# Side-chain chemistry of a minibinder against glycerophosphodiester phosphodiesterase

This site on *Brevundimonas* glycerophosphodiester phosphodiesterase posed a problem of mixed chemistry. Loops carrying both acids and arginines lay beside nonpolar side chains, so a binder had to accommodate opposite charges while covering hydrophobic surface.

Target sequence: MIAAILTAVLLSSSQPAMSAPPAKPIVIAHRGASGERPEHTRAAYELAIEQGADFIEPDLVMTRDGHLVVRHENEIDETTDIADRPEFADRRTTRAVDGVPITGWFTEDFTLAELKTLRARERLPALRPASAAYDGQEPILTFDDVVEIAREAGARAGRVIGVAPELKHPSHFAALDLPMEDAFVAALERHALTSADAPILIQCFEVGTLERLKARIDAPLLQLMQAGGGPADRPGATYAEMATPQGLAEIARYAEAVGVQDLMVVPRDDAGRALAASSLTVDAHAAGLEVVVWTFRAENLFLPAQYRVGDAPADHGDLEGWLKMIYALGVDAVFSDFPAAAVNAR

Starting 91-residue minibinder: MSRREYQAEKLLKEMLRKMKESGTSPEIEDQAEELIYLLYKGRHNDYTSSREFFKELQKLLIEFASDFNKENGGFNSEINELLQELINVMF

This is the structural model for those sequences.
Amino acid sequence: MIAAILTAVLLSSSQPAMSAPPAKPIVIAHRGASGERPEHTRAAYELAIEQGADFIEPDLVMTRDGHLVVRHENEIDETTDIADRPEFADRRTTRAVDGVPITGWFTEDFTLAELKTLRARERLPALRPASAAYDGQEPILTFDDVVEIAREAGARAGRVIGVAPELKHPSHFAALDLPMEDAFVAALERHALTSADAPILIQCFEVGTLERLKARIDAPLLQLMQAGGGPADRPGATYAEMATPQGLAEIARYAEAVGVQDLMVVPRDDAGRALAASSLTVDAHAAGLEVVVWTFRAENLFLPAQYRVGDAPADHGDLEGWLKMIYALGVDAVFSDFPAAAVNAR
Amino acid sequence: MSRREYQAEKLLKEMLRKMKESGTSPEIEDQAEELIYLLYKGRHNDYTSSREFFKELQKLLIEFASDFNKENGGFNSEINELLQELINVMF
Repeated sequence: MIAAILTAVLLSSSQPAMSAPPAKPIVIAHRGASGERPEHTRAAYELAIEQGADFIEPDLVMTRDGHLVVRHENEIDETTDIADRPEFADRRTTRAVDGVPITGWFTEDFTLAELKTLRARERLPALRPASAAYDGQEPILTFDDVVEIAREAGARAGRVIGVAPELKHPSHFAALDLPMEDAFVAALERHALTSADAPILIQCFEVGTLERLKARIDAPLLQLMQAGGGPADRPGATYAEMATPQGLAEIARYAEAVGVQDLMVVPRDDAGRALAASSLTVDAHAAGLEVVVWTFRAENLFLPAQYRVGDAPADHGDLEGWLKMIYALGVDAVFSDFPAAAVNAR
Repeated sequence: MSRREYQAEKLLKEMLRKMKESGTSPEIEDQAEELIYLLYKGRHNDYTSSREFFKELQKLLIEFASDFNKENGGFNSEINELLQELINVMF
């Protein structure tokens, strides 16, 4: 399906007839080239496209006035300069998000115009000082902005670039009368991204959101899962149960792919060394699902022990070697903060 | 303050409990306790700059992870799984 998306795009561009390219893992730039630029910025997305990424990935949350903005979470202190804005100090509050009390500034309490006055900051300045050098330079983007970046930078690179949006906390926003699904479908219609062959891969951790989207659009859907917990809209369900062959068969009824943590595919031992692969890739493929693995990052802190280089957690290890091992398992795509390495490892 | 800091506090408390049951290095236990206290300060807004607070938290988490990895052989697989989840949550 992800490979079919790229193949369909090539055919729809009126290219001369070519043999289908071999299946190869699709590289999705996780929040852009976020290892090198602040996440979810134009700079991060454009660098990712220059580096050969096939897709760029925005995380979507809602504004008070109903716009889709690009932030990894709806609380934005860590990745923006909002704490430095005295005009917004009174809006700091405590709110339950998916049952967890969180204190900070929430996008649903601001208009788009207010959010556009903010500037982005690197989430991990201790690990990524080169990216942190871009702090204060980049505005907050909308989903519309990201689609336009993919098209403009893709055209400059001579490639069609997909988008892999994640709908964050859709049940939370729905309870606030900010129906994310409606805003999202409207955006897909504006950009002609609703068809099965559109260059898009739509991600969510919540099951119900994907089931409802399946009934409204033909674009490919991806069920996100992680090692712990379960979907916020299915109390009592766990991602561990969803990752069994029976759980995967249920996902296949409404989604085309699963998006899973690397630890679910390749567990690690007591010393952080990569072990033999689990059955998850084989089981998902047997259910007819494509497998997308997250998140591949170059810093030793994130790598299995065999792939670390040197002792410093912030130093870059052998990410390409780790990715080659992952690719050999037959996964269909990866999310990486370092798209050049993920492309080079193919 | 954020969902991930709340999750990190829960993970660190569980790691600390298991480390104490296993008789691990008191230095690693002290680092875990310092991180739990720092997350408590964060939940109570006990800082002057959120940017400097996040930087300090990250530095201590990196140091904890590094020292934990160097203490290899003293921890069971459950504690190592919690460390990997903590890293994934916070970074």

All structures and binding outcomes were computational estimates, and none was measured. Each design was built from and compared with the incumbent, the best design so far. Mutated positions always refer to the binder.

## Design 1

The binder carrying R to N at position 3 and N to Q at position 80 showed essentially no change in predicted affinity. Binder N3 kept the arginine's contact with target I102, adding V100 and a hydrogen bond to the P101 backbone. Binder Q80 preserved the amide's bond to the target D270 backbone. The starting design remained the incumbent.

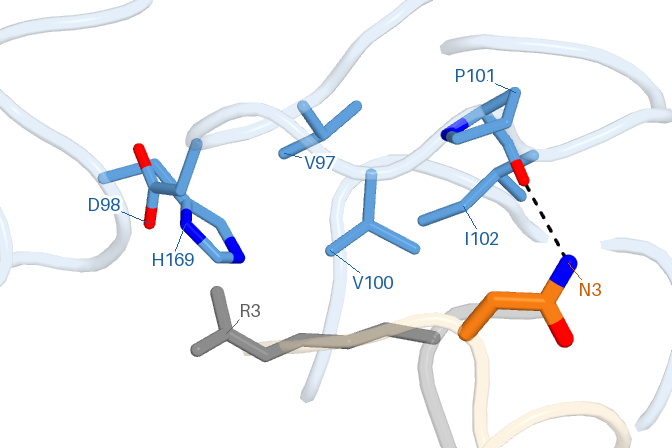
R to N at position 3 near target V100, P101 and I102, with the old side chain gray, the new one orange and target residues blue. Each close-up shows one of several predicted models, with close polar atoms joined by dashes; the description keeps to bonds found in a majority of the models.

## Design 2

M to Y at position 1 with Q to I at position 58 appeared to compromise predicted binding severely. Binder M1 and Q58 had hydrogen-bonded to the target backbone at T103 and R123, respectively. The mutant could not be placed reliably on the target, leaving no contacts to explain the loss, and it was discarded.

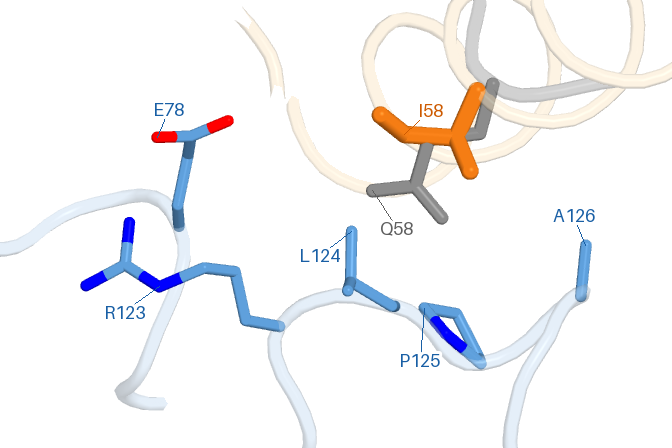
Q to I at position 58, with target R123, L124 and P125.

## Design 3

With E to N at position 5, N to D at position 69 and N to L at position 88, the modelled complex stayed about as stable as before. Binder N5 removed a like charge near target E78, binder D69 formed a salt bridge with target R308, and binder L88 reached target W294. However, binder R51 lost contact with target P125. The incumbent was retained.

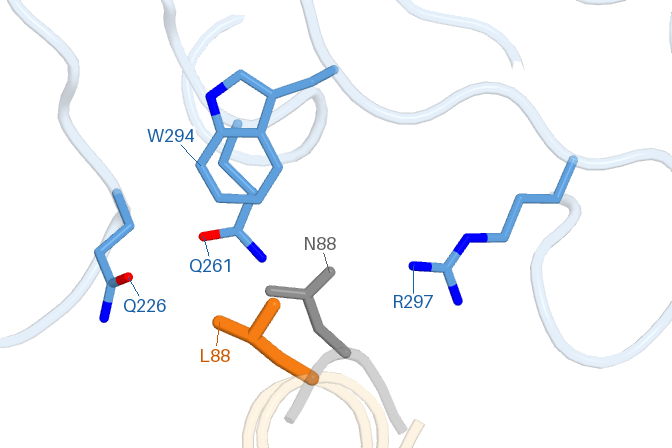
N to L at position 88, with target Q261 and W294.

## Design 4

The model suggested that R to M at position 3 and N to P at position 88 left affinity lower than before. Position 3 exchanged target I102 for V100, while binder P88 made no lasting contact. Proline lacks a backbone NH and may have disturbed the binder's fourth helix. Neither mutation was kept.

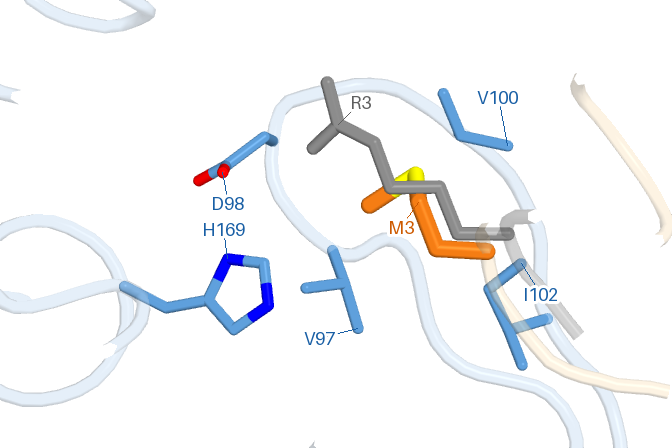
R to M at position 3, with target V100 and I102.

## Design 5

For K to E at position 59, N to M at position 69 and N to Q at position 72, predicted binding improved. Binder M69 lay against target R308, which the asparagine had only grazed, while the other mutated positions gained no contacts. Methionine may suit the aliphatic stretch of that arginine, although its effect was not isolated. All three mutations were carried forward.

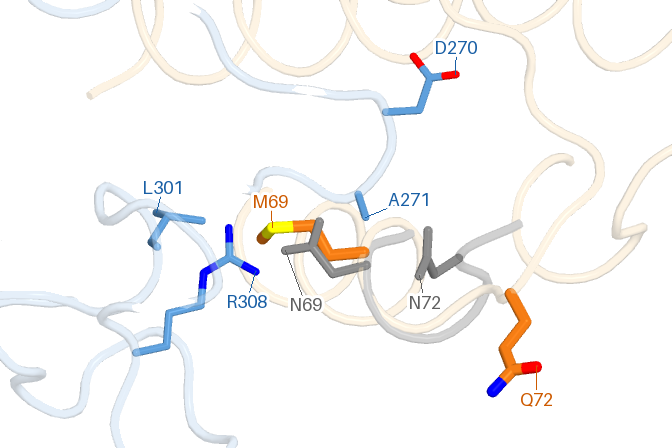
N to M at position 69 and N to Q at position 72, with target A271, L301 and R308.

## Design 6

F to R at position 54 and S to H at position 66 were predicted to favor complex formation. Binder F54 had rested against the acidic target pair D77 and E78; arginine kept those contacts and added a salt bridge to D77. Binder H66 retained the serine's contact with target P313 and hydrogen-bonded to target D311. Better polar pairing plausibly contributed, and this design became the incumbent.

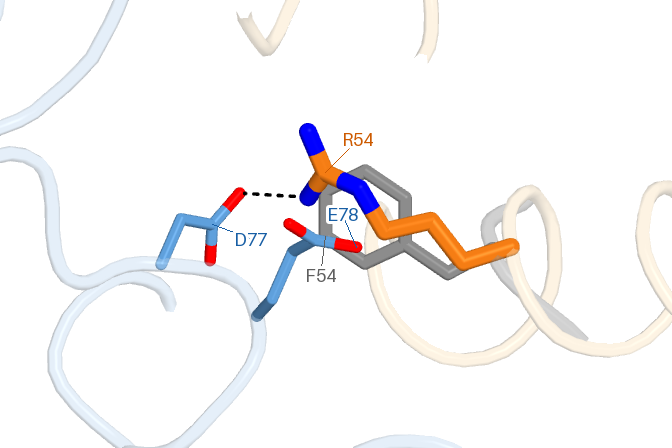
F to R at position 54, with target D77 and E78.

## Design 7

Compared with the incumbent, the binder carrying Q to F at position 58 and M to W at position 69 showed similar computed affinity. Binder F58 still touched target L124 but gave up hydrogen bonds to the R123 and A126 backbones. Binder W69 spread beyond target R308 onto N300, L301 and P313. The changes may have offset each other, and neither was adopted.

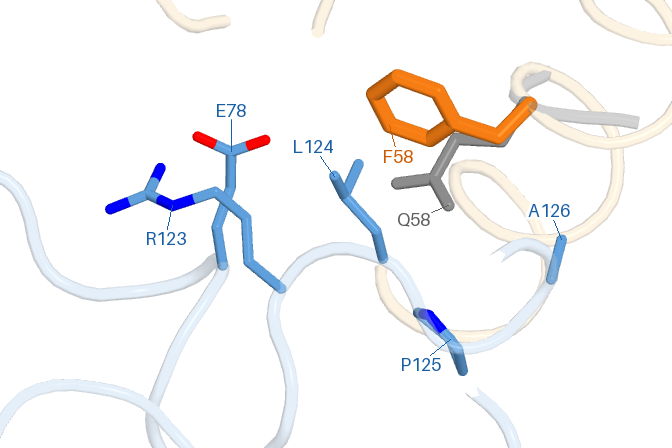
Q to F at position 58, with target R123, L124 and A126.

## Design 8

A to I at position 65 with Q to L at position 84 appeared to boost predicted binding. Both original residues had made only marginal contact. Binder I65 now met target P313, and binder L84 settled against target D270 and G272, suggesting that the nonpolar side chains filled loosely occupied space. Both entered the incumbent.

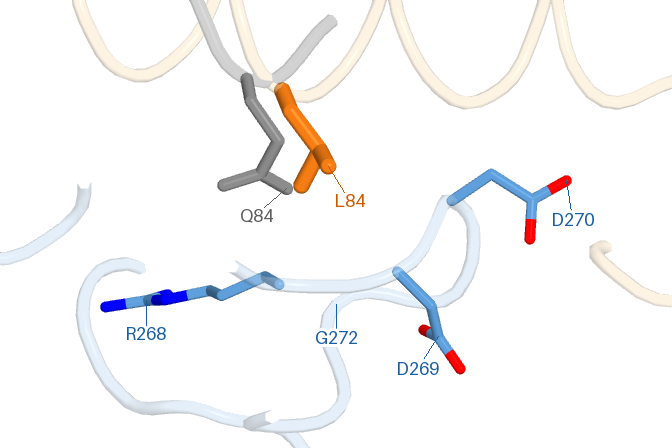
Q to L at position 84, with target R268, D270 and G272.

## Design 9

With R to H at position 3, S to K at position 50 and Q to P at position 72, the modelled complex weakened sharply. Position 3 lost a hydrogen bond to the target V97 backbone. Binder K50 replaced a hydrogen bond to target D77 with a salt bridge, but approached the like-charged target R92. Binder P72 still touched target A271, while binder I65 left target P313. No single change clearly explained so large a loss, and the incumbent stood.

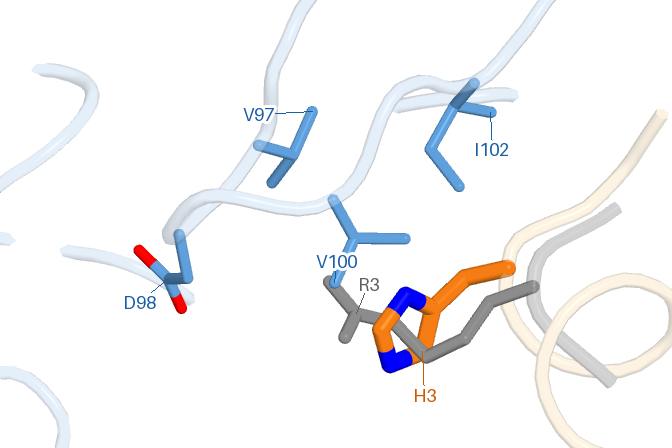
R to H at position 3, with target V97, V100 and I102.

## Design 10

The model suggested that R to A at position 4 and N to H at position 88 left affinity higher than before. Binder A4 surrendered a salt bridge with target E78 but removed a positive charge beside target R123. Position 88 traded a hydrogen bond to target Q261 for contact with W294. Relieved repulsion, ring packing or both may have helped, and the pair was carried forward.

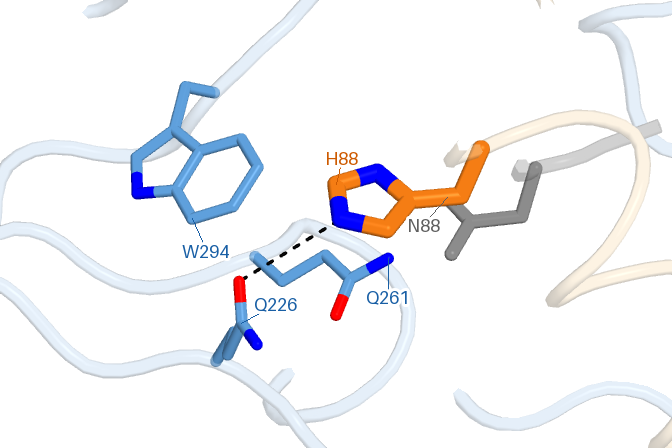
N to H at position 88, with target Q226, Q261 and W294.

## Design 11

For R to Q at position 54 and I to Y at position 87, predicted binding deteriorated greatly. Binder Q54 bonded to the backbones of target E78 and R123 but lost the D77 salt bridge. Binder Y87 touched target F302, as isoleucine had. Binder I62, I65 and M69 each lost some packing, so a shifted fit may have compounded the missing charge. The mutations were dropped.

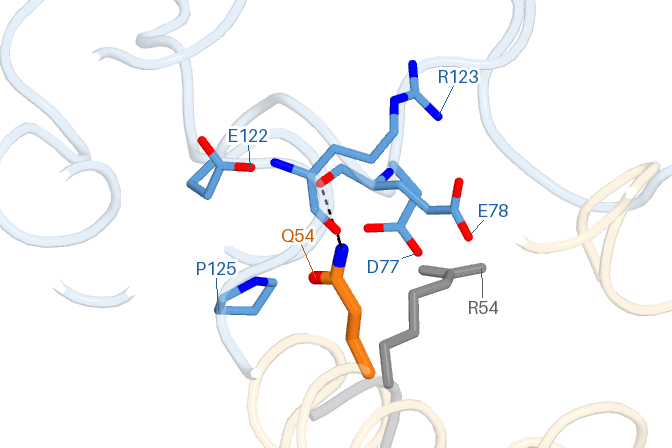
R to Q at position 54, with target D77, E78 and R123.

## Design 12

S to Y at position 50 and H to T at position 88 were predicted to disfavor complex formation. Binder Y50 covered target D77 and E78 without the serine's hydrogen bond, and binder R54 lost its bridge to target D77. Binder T88 left target W294 to bond with Q261. Either site could have been responsible, and the incumbent was unchanged.

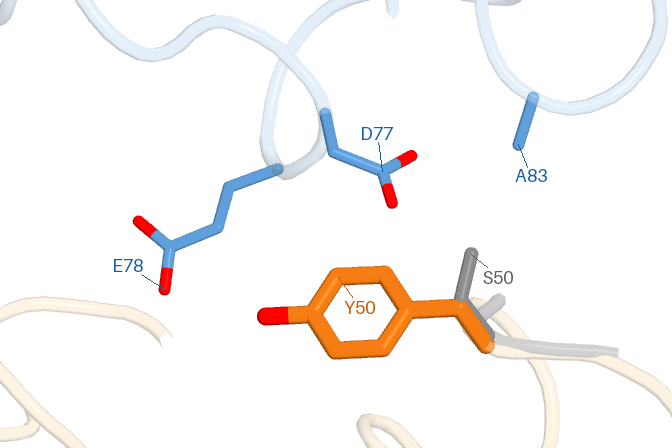
S to Y at position 50, with target D77, E78 and A83.

## Design 13

The binder carrying L to Y at position 84 and H to Y at position 88 showed a loss of predicted affinity. Position 84 moved from target L263, its partner in the incumbent, to G272. Binder Y88 kept contact with target W294 and added a hydrogen bond to Q226. The bulkier rings may have fitted less well, and neither was retained.

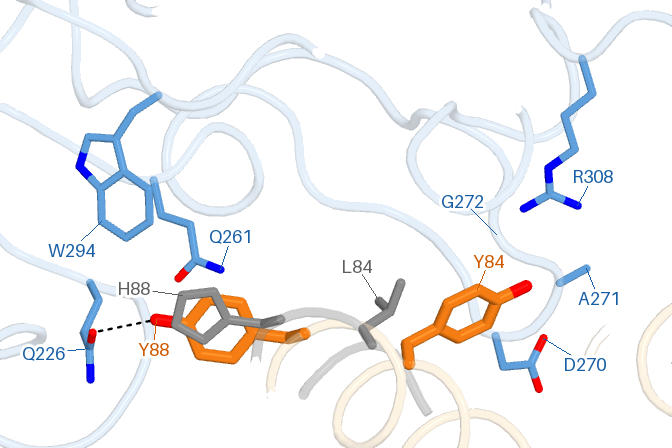
L to Y at position 84 and H to Y at position 88, with target Q226, G272 and W294.

## Design 14

Y to A at position 6 with R to Y at position 54 appeared to compromise predicted binding. Binder A6 no longer reached target V100 and P101, and binder Y54 offered target D77 a hydrogen bond in place of a salt bridge. Lost hydrophobic cover and lost charge pairing were both plausible causes. The design was set aside.

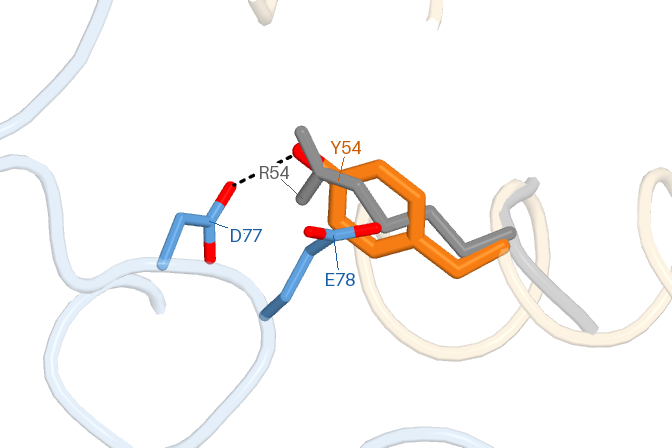
R to Y at position 54, with target D77 and E78.

## Design 15

With S to K at position 50 and Q to E at position 58, the modelled complex remained about as strong as before. Binder K50 again bridged to target D77, suggesting that lysine alone had not caused the loss in design 9. Binder E58 stayed against target L124 and bonded to the A126 and L127 backbones, where glutamine had used R123 and A126. The incumbent was kept.

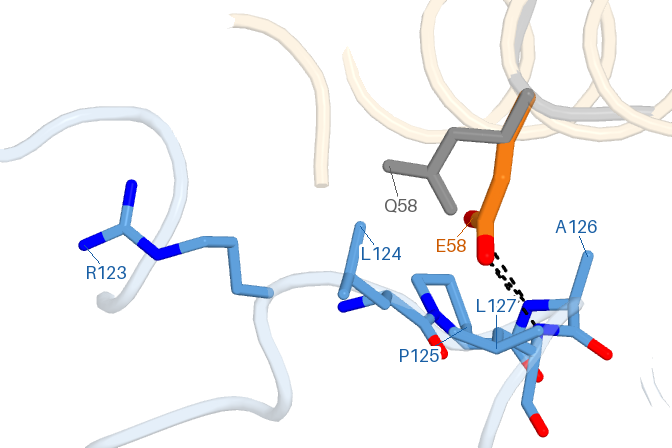
Q to E at position 58, with target R123, L124, A126 and L127.

## Final design and target preferences

Design 10 was the best overall, with a confidently modelled interface and far better predicted binding than the start. Its accumulated mutations gave the binder A4, R54, E59, I65, H66, M69, Q72, L84 and H88.

Final sequence: MSRAEYQAEKLLKEMLRKMKESGTSPEIEDQAEELIYLLYKGRHNDYTSSREFRKELQELLIEFIHDFMKEQGGFNSEINELLLELIHVMF

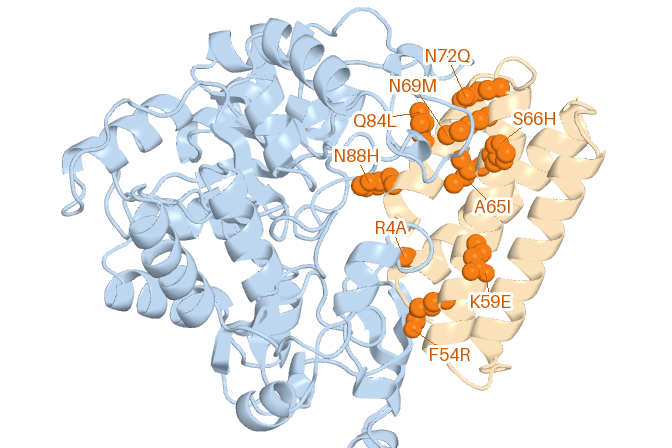
The final complex, with the target pale blue, the binder pale orange and side chains that differ from the start as orange spheres.

Because mutations always came in groups, preferences at single positions remained inferences. At the target's acidic D77 and E78, the predictions favored arginine at binder position 54, with serine or lysine at 50. Binder R51, never varied, paired with target D135. Position 58 accepted glutamine, glutamate or phenylalanine against target L124, so its hydrogen bonds seemed dispensable.

Elsewhere, the favored designs placed nonpolar side chains at binder positions 62 and 65 against target P313, at 69 against L301 and R308, at 84 against L263, and at 87 and 91 against F302. They also used rings: tyrosine at 6 over target V100 and P101, histidine at 66 bonded to target D311, and histidine at 88 against target W294.

The predictions leaned against a positive charge at position 4 beside target R123. They also disfavored combinations containing an uncharged residue at 54, isoleucine at 58, proline at 72 or 88, or tyrosine at 50, 84, 87 or 88.